The site on this gamma-glutamylcyclotransferase family protein from an Opitutae bacterium posed a problem of mixed chemistry. Aromatic and aliphatic side chains lay among charged groups and loop backbone, so a binder had to cover nonpolar surface while accommodating polar neighbours. All structures and binding outcomes described here were computed rather than measured.

The target sequence was: MTEDKYPAKVFVYGTLKRGGSNHDVMVRAGGKFLCEAKSVELRKLIVTHLPFLCDGHAPNGYQVEGEIFEIPDEHGLDKIDTLEGNGSFYQRRLDYFIELDAPNEHTAWVYYIIREMDGEPRKSF

The starting minibinder, of 69 residues, was: QPEDFGFSDELLDRVLEIAESYVEQGASFSEALAAVDRLLEREDLSNNAIAYLQGALQERYNQQLRERQ

In silico complex, binder last:
Amino acid sequence: MTEDKYPAKVFVYGTLKRGGSNHDVMVRAGGKFLCEAKSVELRKLIVTHLPFLCDGHAPNGYQVEGEIFEIPDEHGLDKIDTLEGNGSFYQRRLDYFIELDAPNEHTAWVYYIIREMDGEPRKSF
Amino acid sequence: QPEDFGFSDELLDRVLEIAESYVEQGASFSEALAAVDRLLEREDLSNNAIAYLQGALQERYNQQLRERQ
Repeated sequence: MTEDKYPAKVFVYGTLKRGGSNHDVMVRAGGKFLCEAKSVELRKLIVTHLPFLCDGHAPNGYQVEGEIFEIPDEHGLDKIDTLEGNGSFYQRRLDYFIELDAPNEHTAWVYYIIREMDGEPRKSF
Repeated sequence: QPEDFGFSDELLDRVLEIAESYVEQGASFSEALAAVDRLLEREDLSNNAIAYLQGALQERYNQQLRERQ
């Protein structure tokens, strides 16, 4: 309990990534790019016009690829939560990720869609 | 892509109108989502179709919020 909760790591796999349509919100949240990463566990990512990441082990899923950013404070994290509709549309949880280019692992926040999803899993958006 | 999920362009348009109206009213995303969920209760839609429409709501809501000065 004595560890600093900030900066907080957030793994993003959709529009918040560098070059994504909502990356400006990541920047305004004070997000600093840390690394490219993938989920340690197999996860189900369903893609329509947006990416929907499902929680829970998905044996037919993938180590889903994305990016980790560091958010400096609660105000920044609240901006991301608001964009994602945390608690109603998506739910933020901690999970484990491994860097694409190094053996480094990270614990990071990630947004899972609350609704159950069907369809063909994908590795990335 | 609405056709891929078995809902009409008219239903999508109604969802997007809810987004715009709720932003104009100063309502939260959660309130807009609840309104869309009520709209969709009487439709025979798959989970993926519902998520598509909820995602469309979110995108329009956030876009409209940014465009308000």

The binder's third helix supplied most of the interface, supported by its second helix and an early loop. Each variant carried binder mutations made on the baseline, meaning the best design up to that point.

With Ala51→Arg/Glu59→Arg, predicted affinity fell sharply. These third-helix residues had rested against nonpolar target side chains, Ala51 against Phe52 and Met117, and Glu59 against Leu50. Long cations may have fitted poorly there, but no reliable complex emerged to show it.

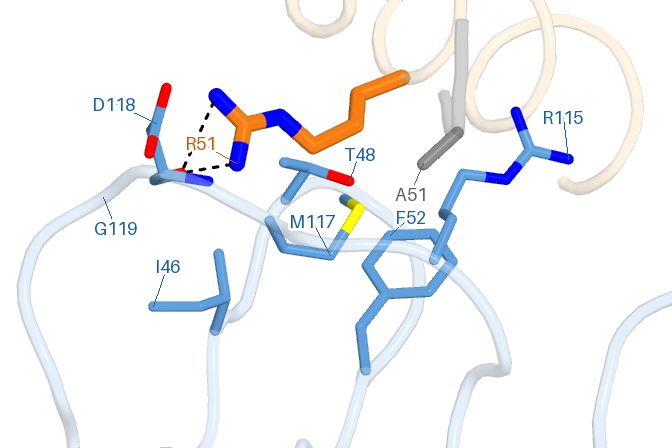
Ala51→Arg near target Phe52 and Met117, with the old side chain gray, the new one orange and target residues blue. In every panel, a dashed line is a polar contact in that particular model; the description keeps to bonds found in a majority of the models.

The Asn47→Lys/Tyr52→Phe variant was predicted to bind far less strongly. Asn47 had hydrogen-bonded to target Arg115, while Tyr52 lay against target Thr48 and His49. Lysine might have repelled the arginine, although the variant's placement was uncertain and the missing hydroxyl could also have mattered.

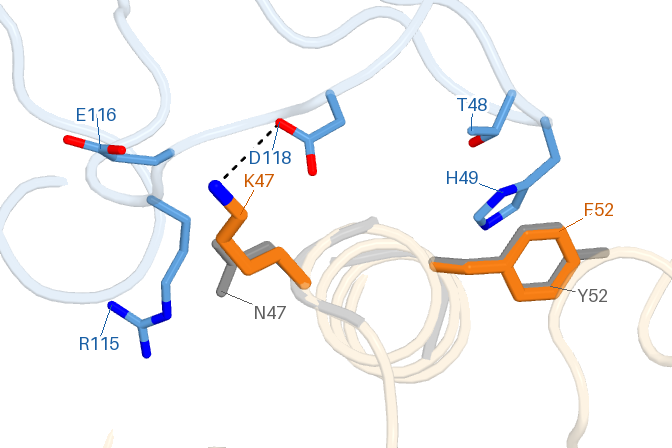
Asn47→Lys/Tyr52→Phe near target Thr48, His49 and Arg115.

Gln54→Phe/Glu59→Gln, when placed in the baseline, shifted modelled binding very unfavorably. Gln54 had touched target Phe89 and hydrogen-bonded to Arg115, and Glu59 had met target Leu50. Phenylalanine could not supply that bond, but without a dependable pose the cause remained open.

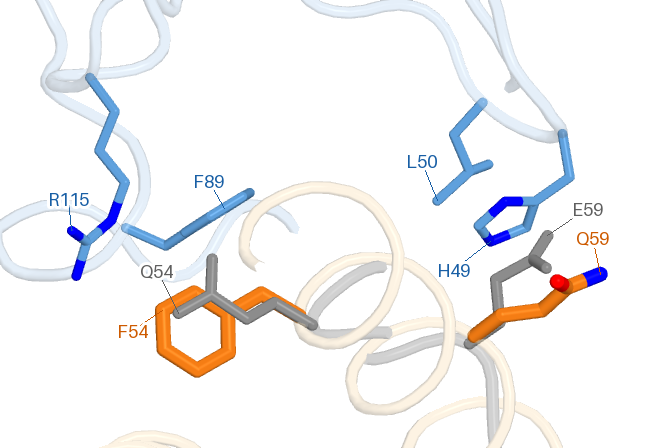
Gln54→Phe/Glu59→Gln near target Leu50, Phe89 and Arg115.

Relative to the baseline, Phe5→Thr/Asn48→Arg made the predicted interaction much weaker. Phe5, in the early loop, had contacted target Thr48, while Asn48 lay against target Met117 and hydrogen-bonded to the Asp118 backbone. Either contact may have been disrupted, as the variant could not be positioned reliably.

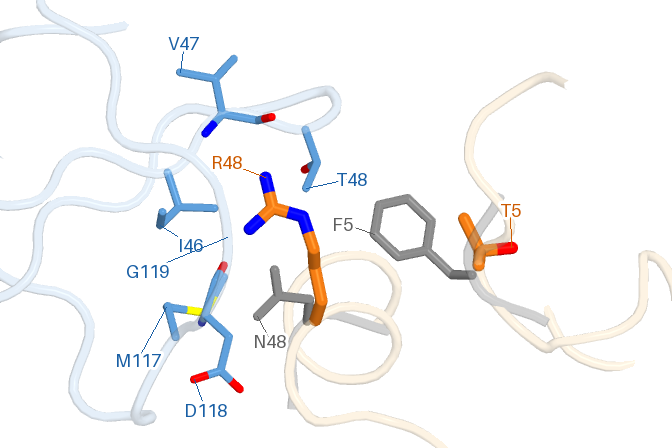
Phe5→Thr/Asn48→Arg overlaid on the earlier pose, near target Thr48, Met117 and Asp118.

With Phe5→Tyr/Gln58→Lys, predicted affinity rose sharply, and both mutations entered the baseline. Tyr5 preserved the contact with target Thr48. Position 58 exchanged hydrogen bonds to the target's Leu83 and Glu84 backbone for a salt bridge with Glu84, and touched Tyr90 as well as Phe89. Lysine plausibly suited an acid flanked by aromatic rings, though its contribution was not isolated.

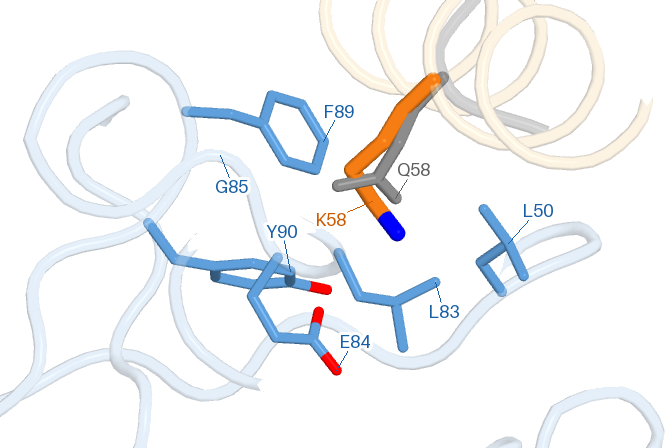
Gln58→Lys near target Glu84, Phe89 and Tyr90.

The Lys58→Tyr/Glu59→Tyr variant was expected to bind far less strongly. Tyr58 reached target Leu50 and Leu83 but forfeited the salt bridge, while position 59 switched its hydrogen bond from target Asn22 to the His49 backbone. Binder Tyr5 also left target Thr48. The added aromatic contacts apparently could not offset these losses.

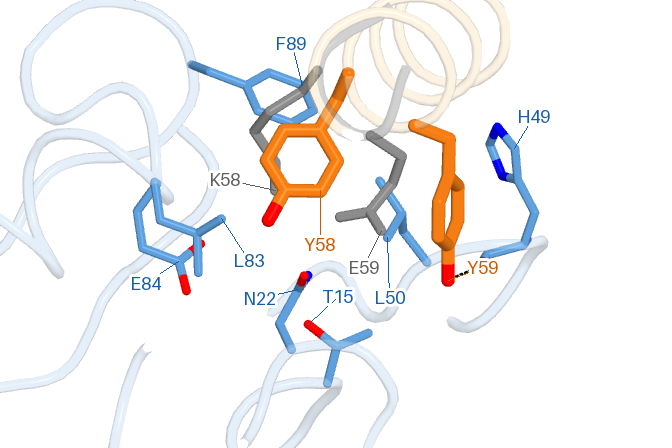
Lys58→Tyr/Glu59→Tyr near target His49, Leu50, Leu83 and Glu84.

Introduced into the baseline, Gln54→Lys/Lys58→Gln shifted computed binding unfavorably. Lys54 stayed against target Phe89 but brought positive charge close to Arg115, and Gln58 replaced the salt bridge with a hydrogen bond to the target's Leu83 backbone. Moving the cation from an acidic neighbour to a basic one probably explained the decline.

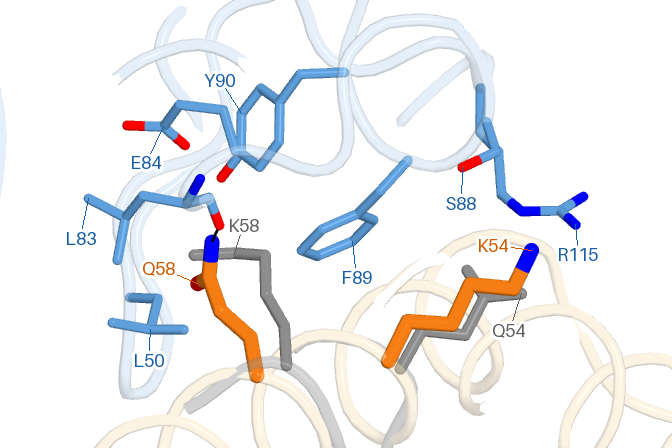
Gln54→Lys/Lys58→Gln near target Glu84, Phe89 and Arg115.

Compared with the baseline, Gln54→Gly/Arg66→Phe made the modelled interaction much weaker. Gly54 scarcely reached target Phe89, and glycine may also have destabilized the helix. Further along that helix, position 66 traded a hydrogen bond with target Asn22 for nonpolar contact with Val25 and Leu83.

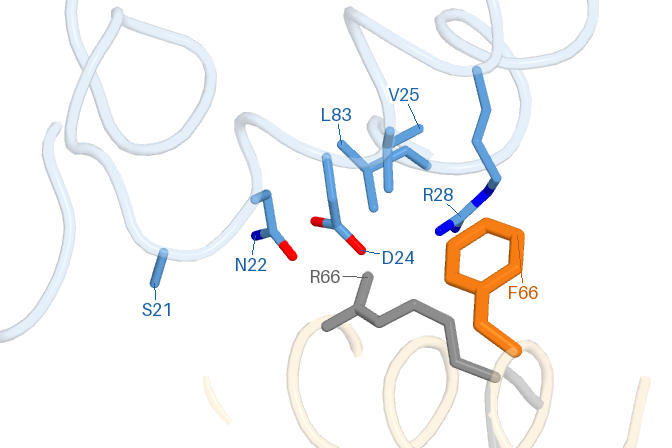
Arg66→Phe near target Asn22, Val25 and Leu83.

For Ala51→Gln/Lys58→Arg, predicted affinity dropped steeply. No trustworthy binding geometry was obtained. Since arginine retained the charge that had paired with target Glu84, crowding of target Phe52 and Met117 by the glutamine was a reasonable but unproven explanation.

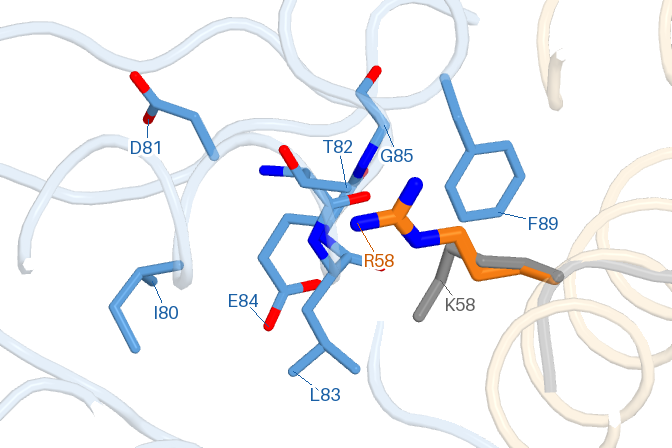
Lys58→Arg overlaid on the earlier pose, near target Leu83, Glu84 and Phe89.

The Ala56→Phe/Asn62→Phe variant was predicted to bind more strongly and became the baseline. Whereas Ala56 had only grazed target His49, Phe56 lay against it and hydrogen-bonded to it through the binder backbone. Phe62 gave up a hydrogen bond to the target's Leu83 backbone but covered Thr82 and Leu83. Binder Tyr52 also gained target Phe52 and Met117, suggesting a benefit from broader nonpolar contact along the third helix.

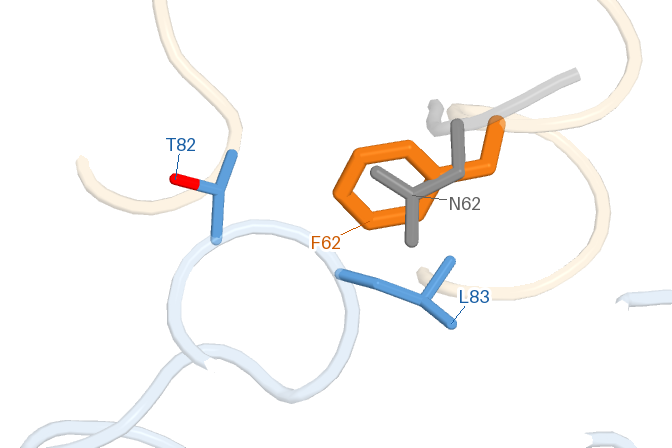
Asn62→Phe beside target Thr82 and Leu83.

Phe56→Arg/Lys58→Gln, when placed in the baseline, left predicted binding about where it was and was not retained. Arg56 still contacted target His49, while Gln58 exchanged the salt bridge for a hydrogen bond to the target's Leu83 backbone. The bridge thus appeared dispensable here, perhaps because binder Ala51 gained contacts with target Phe52 and Ile113.

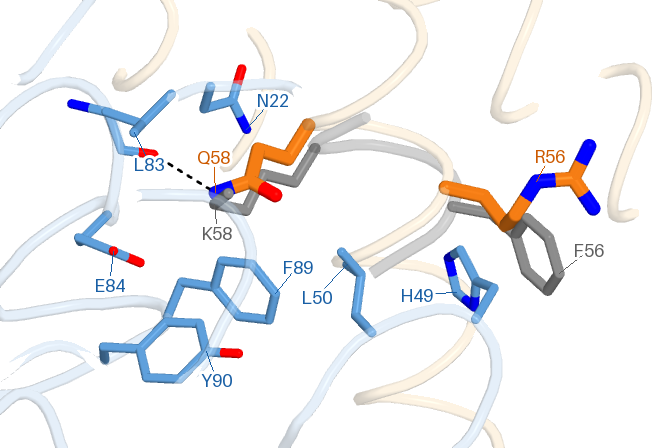
Phe56→Arg/Lys58→Gln near target His49, Leu83 and Glu84.

Relative to the baseline, Asn48→Leu/Phe56→Gln made the computed interaction much weaker. Gln56 kept both interactions with target His49, but Leu48 moved onto target Phe52, abandoning Met117 and the Asp118 backbone. Binder Tyr52 also lost target Phe52 and Met117. Leucine's lack of a polar side chain may have loosened this end of the helix.

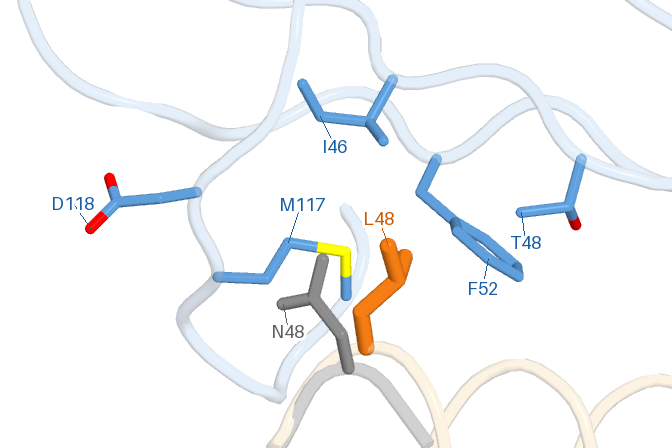
Asn48→Leu near target Phe52, Met117 and Asp118.

With Leu33→Phe/Asn47→Asp, predicted affinity stayed roughly level, and the baseline was kept. On the second helix, Phe33 touched target Ser88 and Phe89 just as leucine had. Asp47 turned a hydrogen bond with target Arg115 into a salt bridge, whose benefit may have been offset by the cost of desolvating the charges.

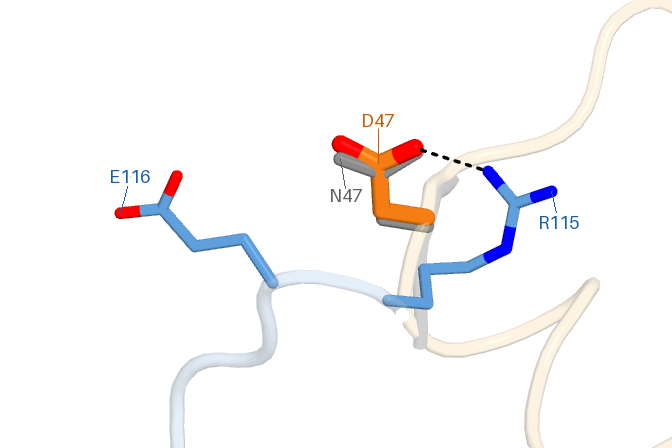
Asn47→Asp beside target Arg115 and Glu116.

The Ser30→Lys/Glu59→Gln variant was expected to bind more strongly, and both mutations were carried forward. Ser30 had hardly reached target Ser88, whereas Lys30 extended along target Gly85 and Ser88 and hydrogen-bonded to the Asn86 backbone. Gln59 withdrew from target Leu50 and only brushed His49. Lysine's reach from the second helix offered the likelier explanation, although removing the acid could have contributed.

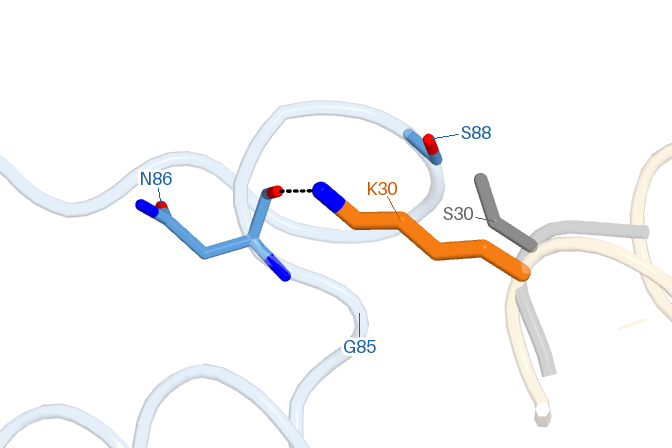
Ser30→Lys beside target Gly85, Asn86 and Ser88.

In this baseline, Phe29→Met/Gly55→Ala shifted modelled binding very unfavorably. Phe29 had covered target Gly85 and Phe89, but methionine merely skimmed target residues 82 to 85. Ala55 pressed against target Phe52 and Phe89, where glycine had made little contact, and binder Lys30 lost its hydrogen bond. Either the missing ring or the added methyl could have unseated the second helix.

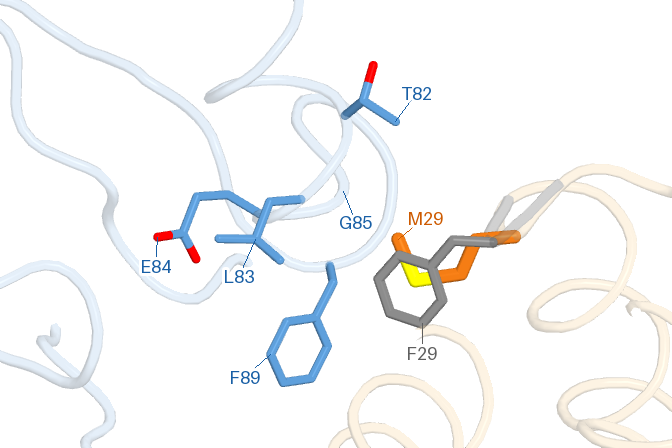
Phe29→Met near target Glu84, Gly85 and Phe89.

Against the baseline, Asn48→Ala/Phe56→Val made the predicted interaction much weaker. Val56 maintained the interactions with target His49, whereas Ala48 lost the bond to target Asp118 and scarcely met Met117. Binder Lys30 and Tyr52 also lost contacts, suggesting a disturbance that spread across the interface.

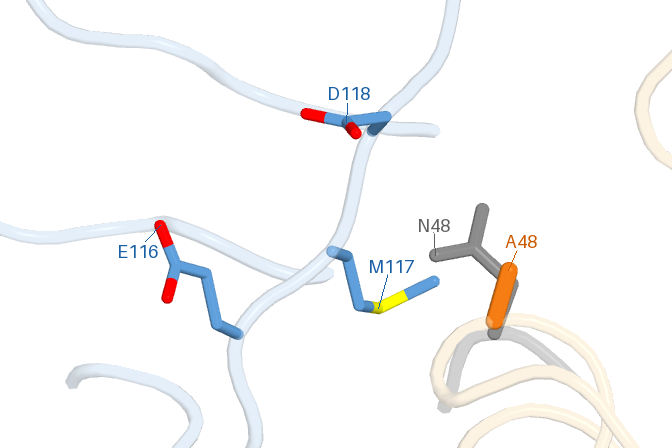
Asn48→Ala near target Met117 and Asp118.

With Asn48→Tyr/Phe56→Tyr, predicted affinity fell steeply. Tyr56 engaged target His49 as before, but Tyr48 left target Met117 and Asp118 for Thr48, which binder Tyr5 no longer touched. Binder Lys30 again lost its hydrogen bond. Tyrosine was presumably too large to reproduce the asparagine's geometry.

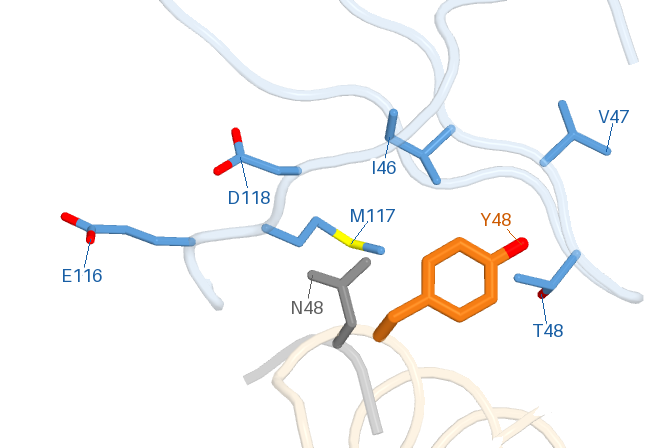
Asn48→Tyr near target Thr48, Met117 and Asp118.

The best design combined Phe5→Tyr/Ser30→Lys/Ala56→Phe/Gln58→Lys/Glu59→Gln/Asn62→Phe. Its interface was modelled with confidence, and it was predicted to bind far better than the starting design.

Its sequence was: QPEDYGFSDELLDRVLEIAESYVEQGASFKEALAAVDRLLEREDLSNNAIAYLQGFLKQRYFQQLRERQ

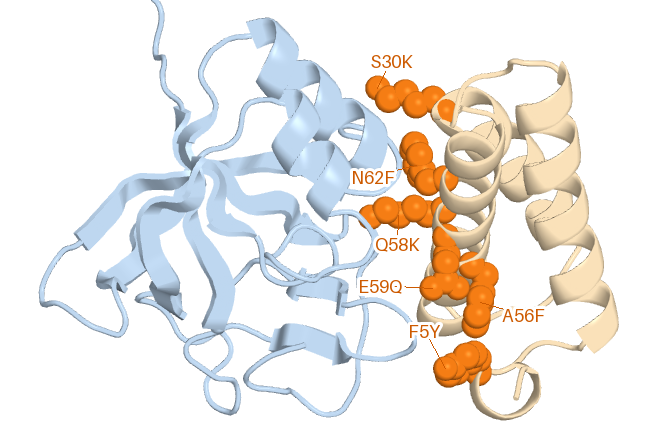
The final complex, with the target pale blue, the binder pale orange and side chains differing from the start as orange spheres.

Overall, the predictions favored a third helix that combined nonpolar coverage with well-placed polar groups, although paired mutations left individual contributions uncertain. Binder Tyr52, Phe56 and Phe62 covered target Met117, His49 and Leu83, respectively, with Tyr5 against target Thr48. On the second helix, aromatic Phe29 and the long Lys30 held the target loop from Gly85 to Phe89. The most consistent preference was for binder Asn48, whose small amide bonded to the target's Asp118 backbone. Lys58 suited target Glu84, though glutamine was tolerated in one pairing, and Arg66 suited target Asn22 and Asp24. Asparagine or aspartate served at binder position 47. The predictions disfavored variants that replaced binder Asn48, enlarged Ala51 or Gly55, removed the Phe29 ring or the Gln54 amide, or placed positive charge beside target Arg115.